# Side chains at the interface of a minibinder and a hemerythrin-like protein

The target was a bacterial hemerythrin-like domain-containing protein.

Target sequence: MAFIDWNDTYSVGVTHIDNQHKQLVRIINELHDAMGAGKGKEVMGKVLFELIQYVNTHFKTEEEYMVKFGYSDYDSHRYEHEKLTDEVKRFHEDFKSGNAIVTIQIMNFLRNWLLDHILVKDKKFGKFLNEKGLN

Starting minibinder, 73 residues: SSRLRMVRILIELLEEGFPAAEAAYRAKRAGRPVPPERYGFAAYSLAKAADMVRFVRAQLRELRRQRRELEAQ

All structures and effects described here were predicted by computation and judged at the binding interface, not measured.

## The first helix and its polar contacts

The first design made two replacements in the binder's first helix, Met6Thr and Leu13Tyr, and was predicted to impair binding severely. Met6 had rested against the target's His81, Glu82 and Thr85, and Leu13 against its Ile52, Lys89 and His92. With both changed, the binder could not be placed reliably. Threonine may have been too short or tyrosine too bulky, but the two effects could not be separated. The starting design remained the current lead.

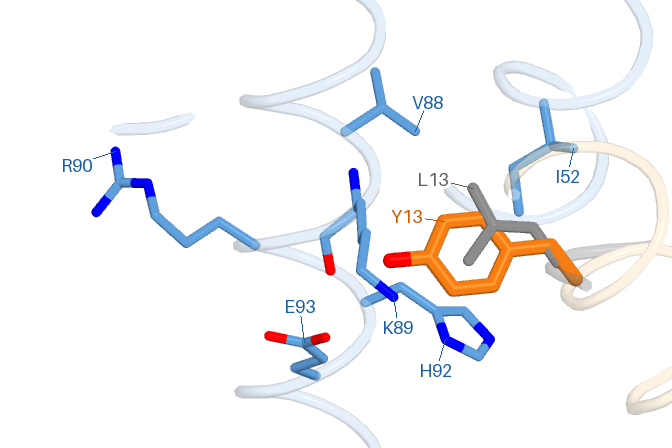
Leu13Tyr overlaid on the starting pose, with the old side chain gray, the new one orange, and target residues including Ile52, Lys89 and His92 blue. Throughout, dashed lines are the polar contacts of just the one model drawn; the text goes by what most predictions agree on, which may be fewer bonds.

Met6Gln, made alone, was predicted to improve binding. Glutamine gave up methionine's contact with target His81, stayed against Glu82 and Thr85, and added a hydrogen bond to Thr85. It has nearly the reach of methionine but ends in an amide, which probably suited this polar patch better. This design became the current lead.

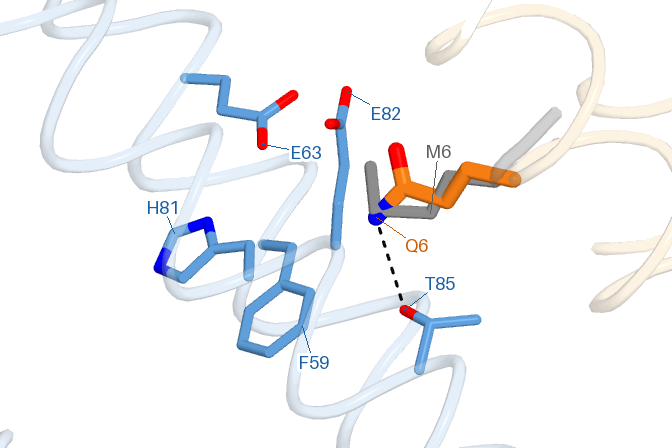
Met6Gln beside the target's His81, Glu82 and Thr85.

Adding Glu12Ala and Glu16Asp made the binder more likely to bind, by the model. Ala12 lost the salt bridge to target Lys89 and found no lasting partner, and binder Gln6 lost its contact with target Glu82. Asp16 kept the contact with target His92 and the salt bridge to Lys96, while gaining a hydrogen bond to the former and close contact with the latter. The shorter acid may have fitted more neatly, although neither replacement was tested alone. Both joined Gln6 in the current lead.

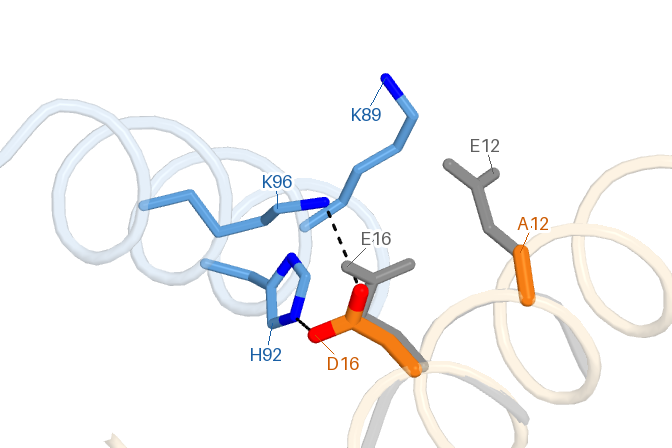
Glu16Asp and Glu12Ala with the target's Lys89, His92 and Lys96.

## Along both helices

The next design combined Arg3Glu with Gln59Asp and was much less likely to bind, by the model. Arg3 had formed a salt bridge with target Glu63 while lying against the like-charged Arg78. On the binder's second helix, Gln59 had leaned on target Gln53 and hydrogen-bonded to its backbone and to Thr57. No dependable complex emerged with the two acids, so the loss could not be assigned to either, and the pair was dropped.

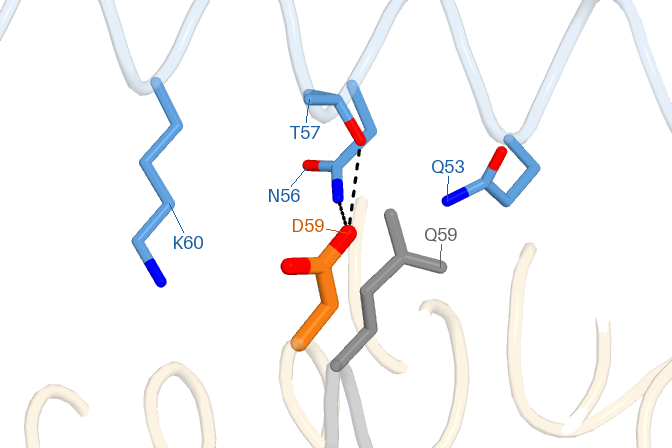
Gln59Asp near the target's Gln53, Asn56, Thr57 and Lys60.

Arg5Leu was predicted to impair binding sharply. Arginine had made a salt bridge with target Asp86, whereas leucine made no persistent contact with the target. A hydrocarbon side chain cannot pair with a carboxylate, so the missing charge pair was the likely cause. The current lead kept Arg5.

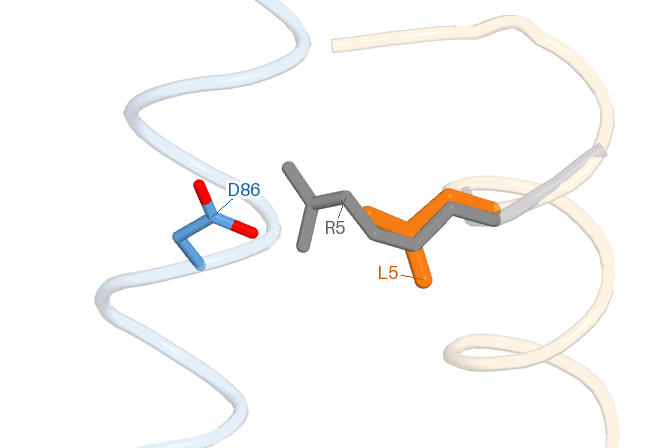
Arg5Leu opposite the target's Asp86.

Ile9Lys together with Asp16Glu left the binder far less likely to bind, by the model. Ile9 had lain against target Thr85 and Lys89, and Asp16 had engaged His92 and Lys96; the variant had no trustworthy docked position. A lysine beside target Lys89 could have brought repulsion where there had been nonpolar contact. Glu16 had been compatible with a defined complex earlier, which cast more suspicion on Lys9 without isolating it. Neither was kept.

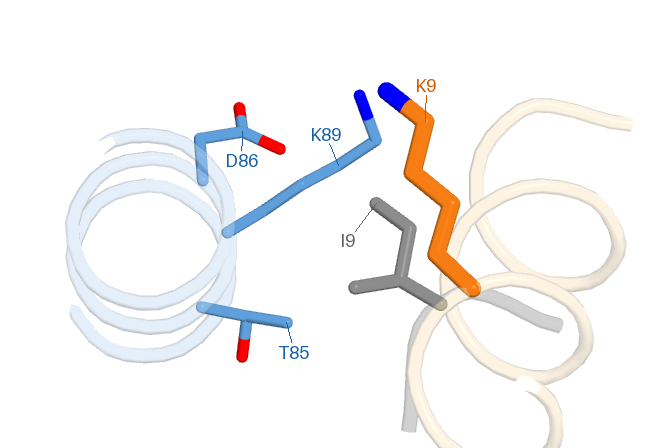
Ile9Lys superimposed on the current lead's pose, beside target Thr85, Asp86 and Lys89.

Leu13Pro and Asp16Gln came next, with a large predicted impairment of binding. Both original residues had met target His92, with Leu13 also reaching Ile52 and Lys89, and the model could not settle on a pose without them. Proline lacks the backbone hydrogen that a helix needs, and neutral glutamine cannot reproduce the salt bridge to target Lys96. Either could have contributed, and both were discarded.

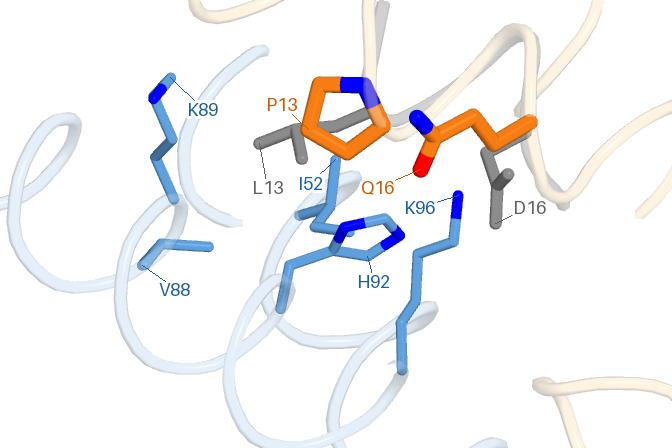
Leu13Pro and Asp16Gln overlaid on the current lead's pose, among target Ile52, Val88, Lys89, His92 and Lys96.

With Phe18Ile, the model judged binding much less likely. Phe18 had only grazed target Phe49, and isoleucine made no stable contact, while binder Gln6 regained its contact with target Glu82. These small changes did not explain so large an effect. The ring might have supported the binder's own fold, and it stayed in the current lead.

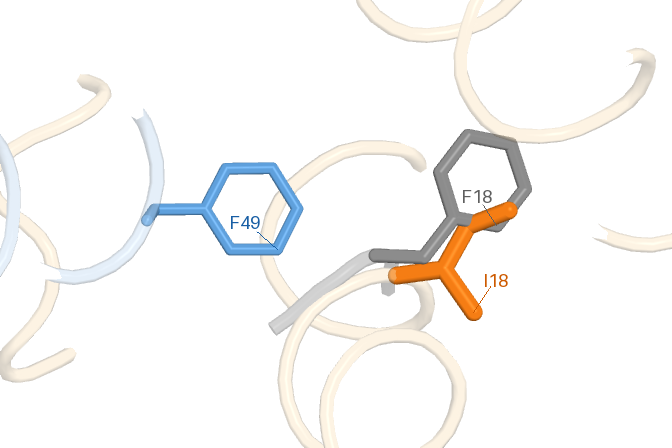
Phe18Ile near the target's Phe49.

The single replacement Gln59His was predicted to impair binding greatly. Glutamine had hydrogen-bonded to the target's Thr57 and the backbone of Gln53, but with histidine the binder's placement became uncertain. A rigid ring probably could not present its polar atoms where the flexible amide had. The design containing the shorter Asp59 was consistent with a need for this geometry, and Gln59 was retained.

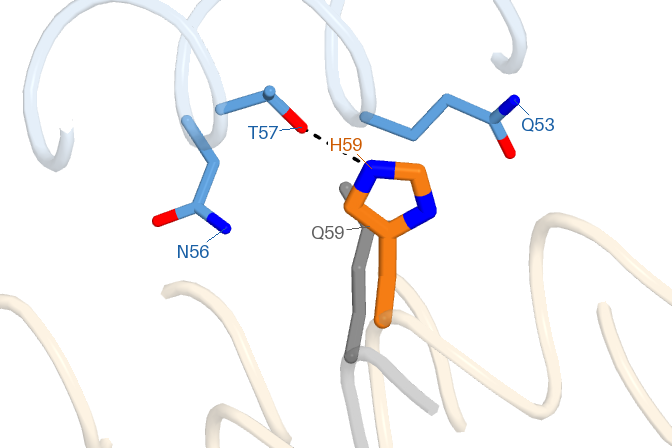
Gln59His beside the target's Gln53, Asn56 and Thr57.

A design carrying Gly17Asn and Phe18Lys was far less likely to bind, by the model. Each original residue had made only glancing contact with target Phe49, and the variant gave no reliable complex to inspect. Polar groups may have been unwelcome beside that aromatic ring, or losing Phe18 may again have disturbed the binder itself. The current lead was unchanged.

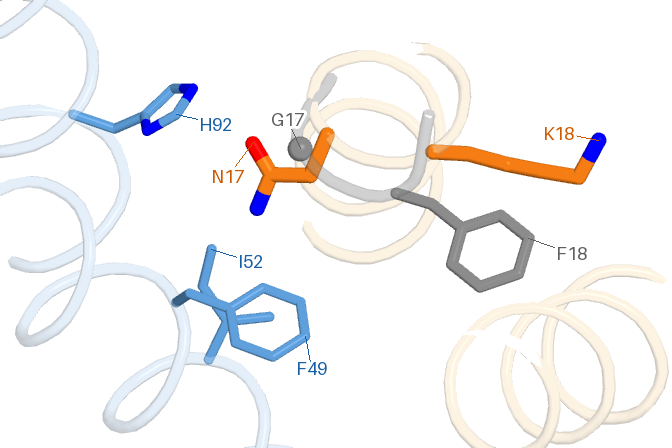
Gly17Asn and Phe18Lys with the target's Phe49, Ile52 and His92.

## The nonpolar center and the loop

Arg3Glu paired with Leu10Phe was predicted to improve binding greatly. Leu10 had touched target Asn56 and Thr85; phenylalanine kept both and extended to Ile52, Val55 and Phe59, apparently filling a nonpolar hollow. Glu3 exchanged the salt bridge with target Glu63 for a hydrogen bond to Tyr74, and stayed against Arg78 without the former clash of like charges.

Neighboring contacts shifted too. Binder Gln6 left target Thr85 to hydrogen-bond with Glu63, and binder Ser2 gained a backbone hydrogen bond with target Arg78. Binder Leu14 reached target Gln53, while binder Leu13 lost touch with target Lys89. The added burial was a plausible explanation, but neither replacement could be credited alone. Glu3 had also appeared alongside Asp59, which now looked the likelier source of that earlier loss. Glu3 and Phe10 both entered the current lead.

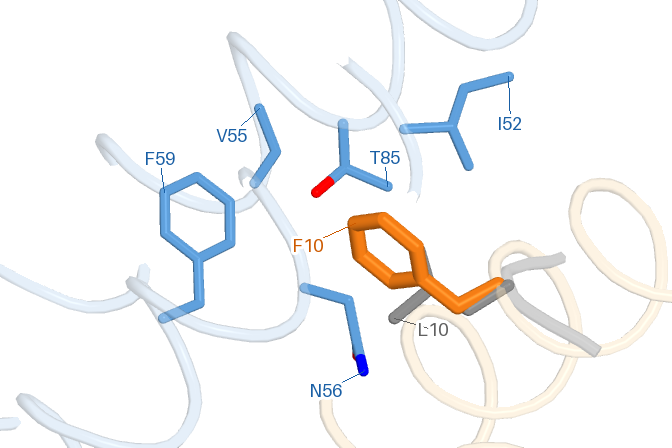
Leu10Phe among the target's Ile52, Val55, Asn56, Phe59 and Thr85.

On this background, Val56Glu made predicted binding much less likely. Valine, on the second helix, had sat against target Phe49 and Gln53, and the glutamate variant could not be docked with confidence. Pressing a carboxylate against an aromatic surface would strip away its water without supplying a countercharge, a probable reason for the loss. Val56 stayed.

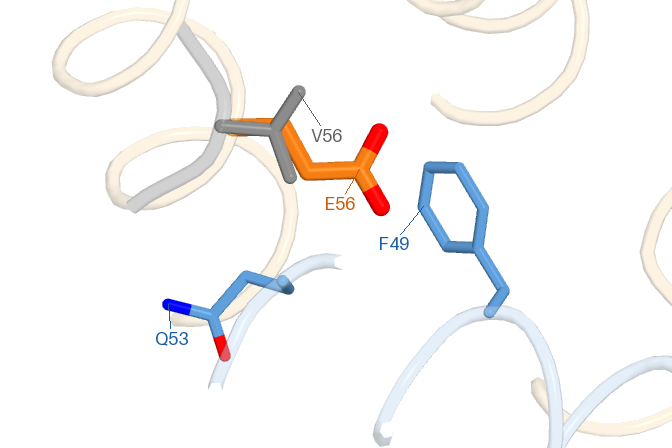
Val56Glu superimposed on the current lead's pose, next to target Phe49 and Gln53.

In the binder's loop, Tyr39Asn and Phe41Gln were together predicted to impair binding severely. Tyr39 had covered target Gly45, Phe49 and Phe95, hydrogen-bonded to His92, and made a backbone-to-backbone hydrogen bond with Lys46. Binder Phe41 had lain against target Lys46 and Phe49. The model found no convincing pose with the two smaller amides, presumably because they could not replace the broad aromatic surfaces. Both rings were retained.

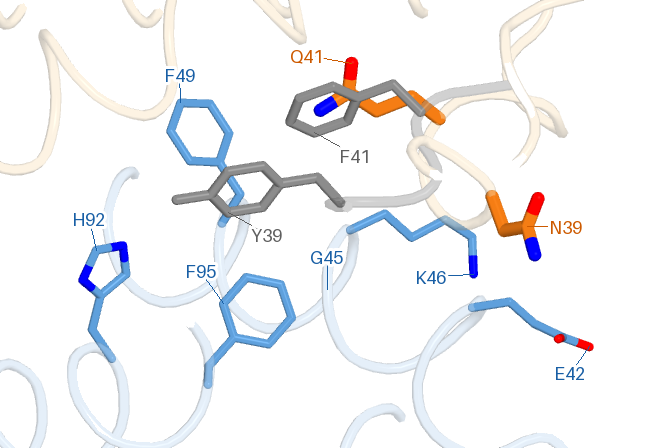
Tyr39Asn and Phe41Gln overlaid on the current lead's pose, with target residues including Lys46, Phe49, His92 and Phe95.

Phe10Ile with Leu14Phe moved the aromatic ring one helical turn along and was much less likely to bind, by the model. Ile10 still met target Val55 and Asn56 but lost Ile52, Phe59 and Thr85. Phe14 kept leucine's contacts with target Phe49, Ile52 and Gln53 and added Asn56. Elsewhere, binder Gln6 returned from target Glu63 to Thr85, and binder Lys48 approached the like-charged target Lys46. A ring at position 14 apparently could not substitute for one at position 10, and the design was set aside.

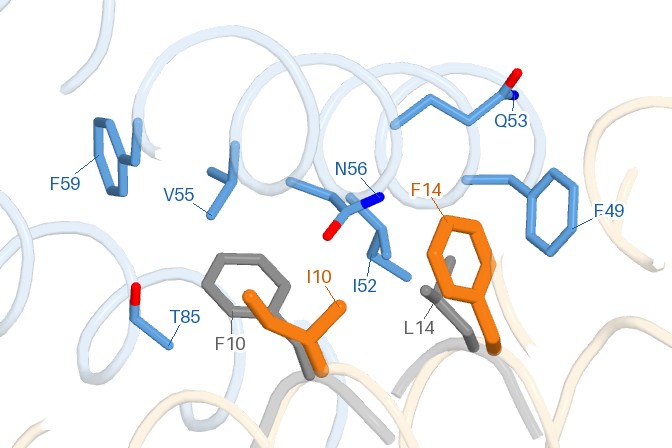
Phe10Ile and Leu14Phe against target residues including Phe49, Ile52, Val55, Asn56 and Phe59.

## The target-facing side of the first helix

Gln6Val was predicted to impair binding strongly. In the current lead, Gln6 hydrogen-bonded to target Glu63; with valine, no secure binding position was found. Valine is short, branches next to the backbone and has no polar tip. The similarly shaped threonine had appeared in another unfavorable design, so this position seemed to need reach, ideally with an amide at the end. Gln6 was kept.

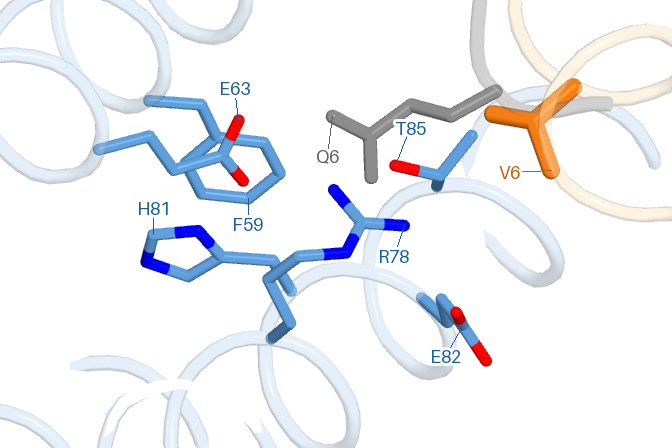
Gln6Val placed on the current lead's pose, near target residues including Glu63, His81, Glu82 and Thr85.

Combining Glu3Arg with Ile9Leu made binding far less likely in the model. Arg3 stayed against target Arg78, but lost the hydrogen bond to Tyr74 and did not recover its earlier salt bridge. Leu9 touched target Thr85 and Lys89, as isoleucine had. Also lost were binder Ser2's backbone bond to target Arg78, binder Gln6's bond to target Glu63, and binder Glu62's salt bridge to target Lys60. Charge repulsion at position 3 or altered shape at position 9 could have been responsible, and neither replacement was adopted.

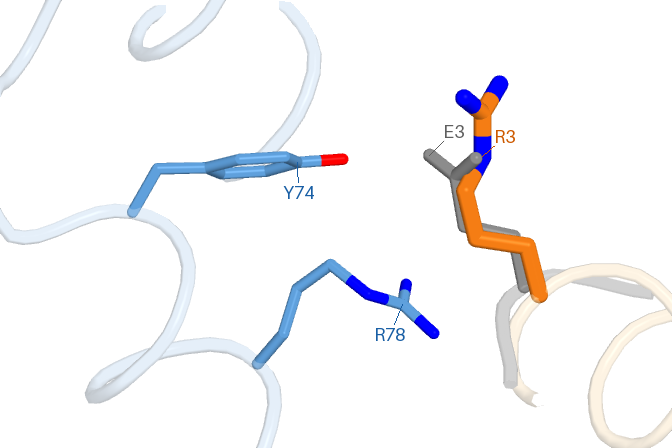
Glu3Arg beside the target's Tyr74 and Arg78.

Arg5Ile with Ile9Leu was predicted to impair binding by a wide margin. Ile5 lost the salt bridge to target Asp86, while Leu9 again preserved the contacts with Thr85 and Lys89. The binder's Ser2 and Glu3 lost contacts with target Arg78, and its Gln6 released target Glu63, although its Tyr44 gained a hydrogen bond to target Glu50. The result echoed Arg5Leu, but Leu9 was never tested alone and may have contributed. The current lead stood.

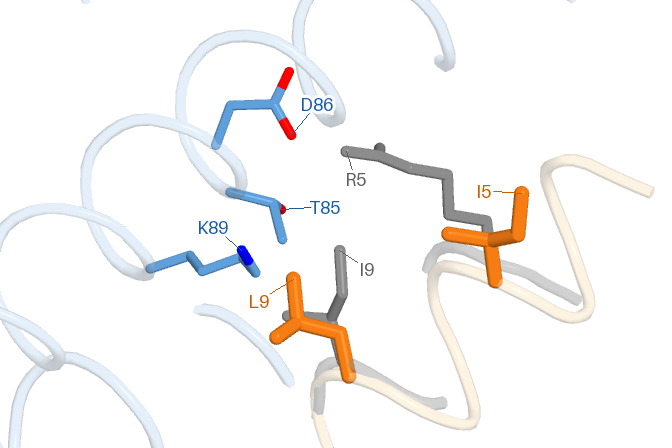
Ile9Leu and Arg5Ile with the target's Thr85, Asp86 and Lys89.

The Leu13Ile design was much less likely to bind, by the model. Isoleucine kept the contacts with target Ile52 and His92 and even added Leu48 and Val88. However, the binder's Ser2 and Glu3 lost contacts with target Arg78, and target Glu63 lost its bond to binder Gln6 and lay near the like-charged binder Glu3. The different branching may have nudged the whole helix, showing how extra local contact could come at a cost several turns away. Leu13 was retained.

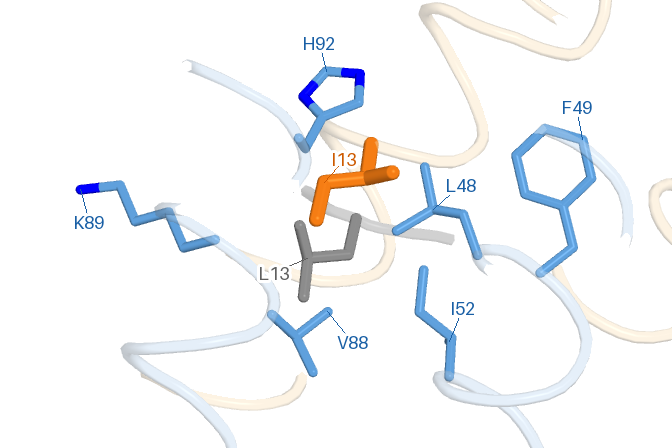
Leu13Ile among target residues including Leu48, Ile52, Val88 and His92.

Ser2Gln and Gly17Val together brought a large predicted impairment of binding. Gln2 rested against target Glu82 but lacked serine's hydrogen bonds to Glu82 and Arg78. Val17 made fuller contact with target Phe49, while binder Leu14 lost that same partner, binder Phe10 lost target Ile52, and binder Gln6 switched from target Glu63 to Thr85. Valine may have acted as a wedge, or the missing serine bonds may have loosened the helix tip. Neither was carried forward.

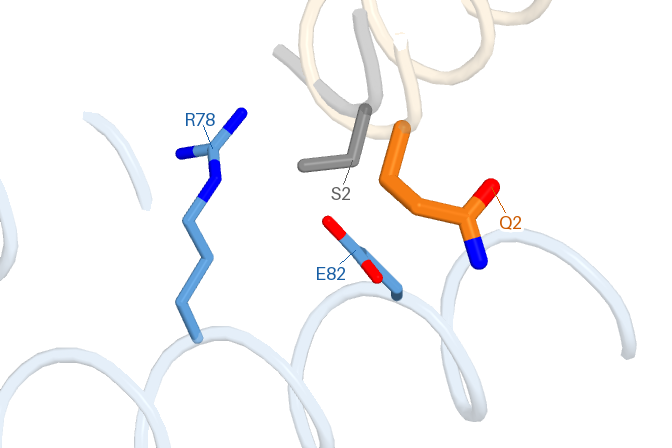
Ser2Gln beside the target's Arg78 and Glu82.

## The whole interface

The best design overall carried Arg3Glu, Met6Gln, Leu10Phe, Glu12Ala and Glu16Asp. By the model, it was far more likely to bind than the starting design, and its interface was predicted with confidence.

Its sequence: SSELRQVRIFIALLEDGFPAAEAAYRAKRAGRPVPPERYGFAAYSLAKAADMVRFVRAQLRELRRQRRELEAQ

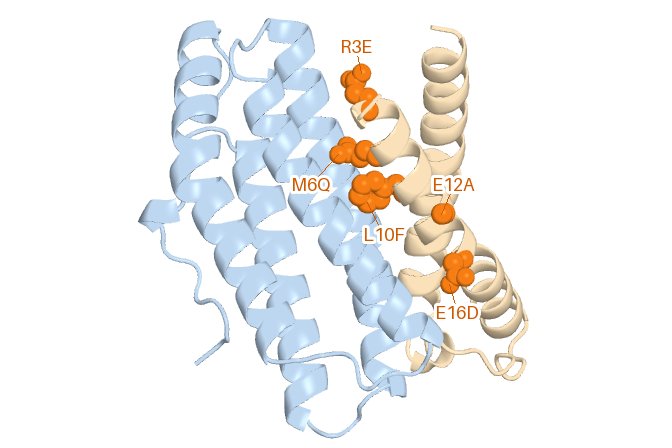
The final complex, with the target pale blue, the binder pale orange, and side chains that differ from the start as orange spheres.

The predictions favored a nonpolar center on the binder: an aromatic ring at position 10 reaching target Ile52, Val55 and Phe59, with leucines at 13 and 14 alongside. Around target Phe49, they favored the binder's aromatic Tyr39 and Phe41, nonpolar Val56, small Gly17 and large Phe18, although several of these were tested only in pairs.

Around that center, the model preferred polar side chains of suitable length and charge. Single replacements supported the binder's Arg5 opposite target Asp86, its Gln6 within reach of target Glu63 or Thr85, and its Gln59 beside target Gln53 and Thr57. Paired replacements pointed more tentatively to its Ser2 by target Glu82, its Glu3 by target Tyr74 and Arg78, and its Asp16 by target His92 and Lys96. A salt bridge from binder position 12 appeared dispensable.

The predictions disfavored charges at nonpolar contacts, proline within the first helix, nonpolar substitutes for Arg5 and short branched residues at position 6. They also disfavored changes that added contact at one site while loosening the hydrogen bonds at the start of the first helix.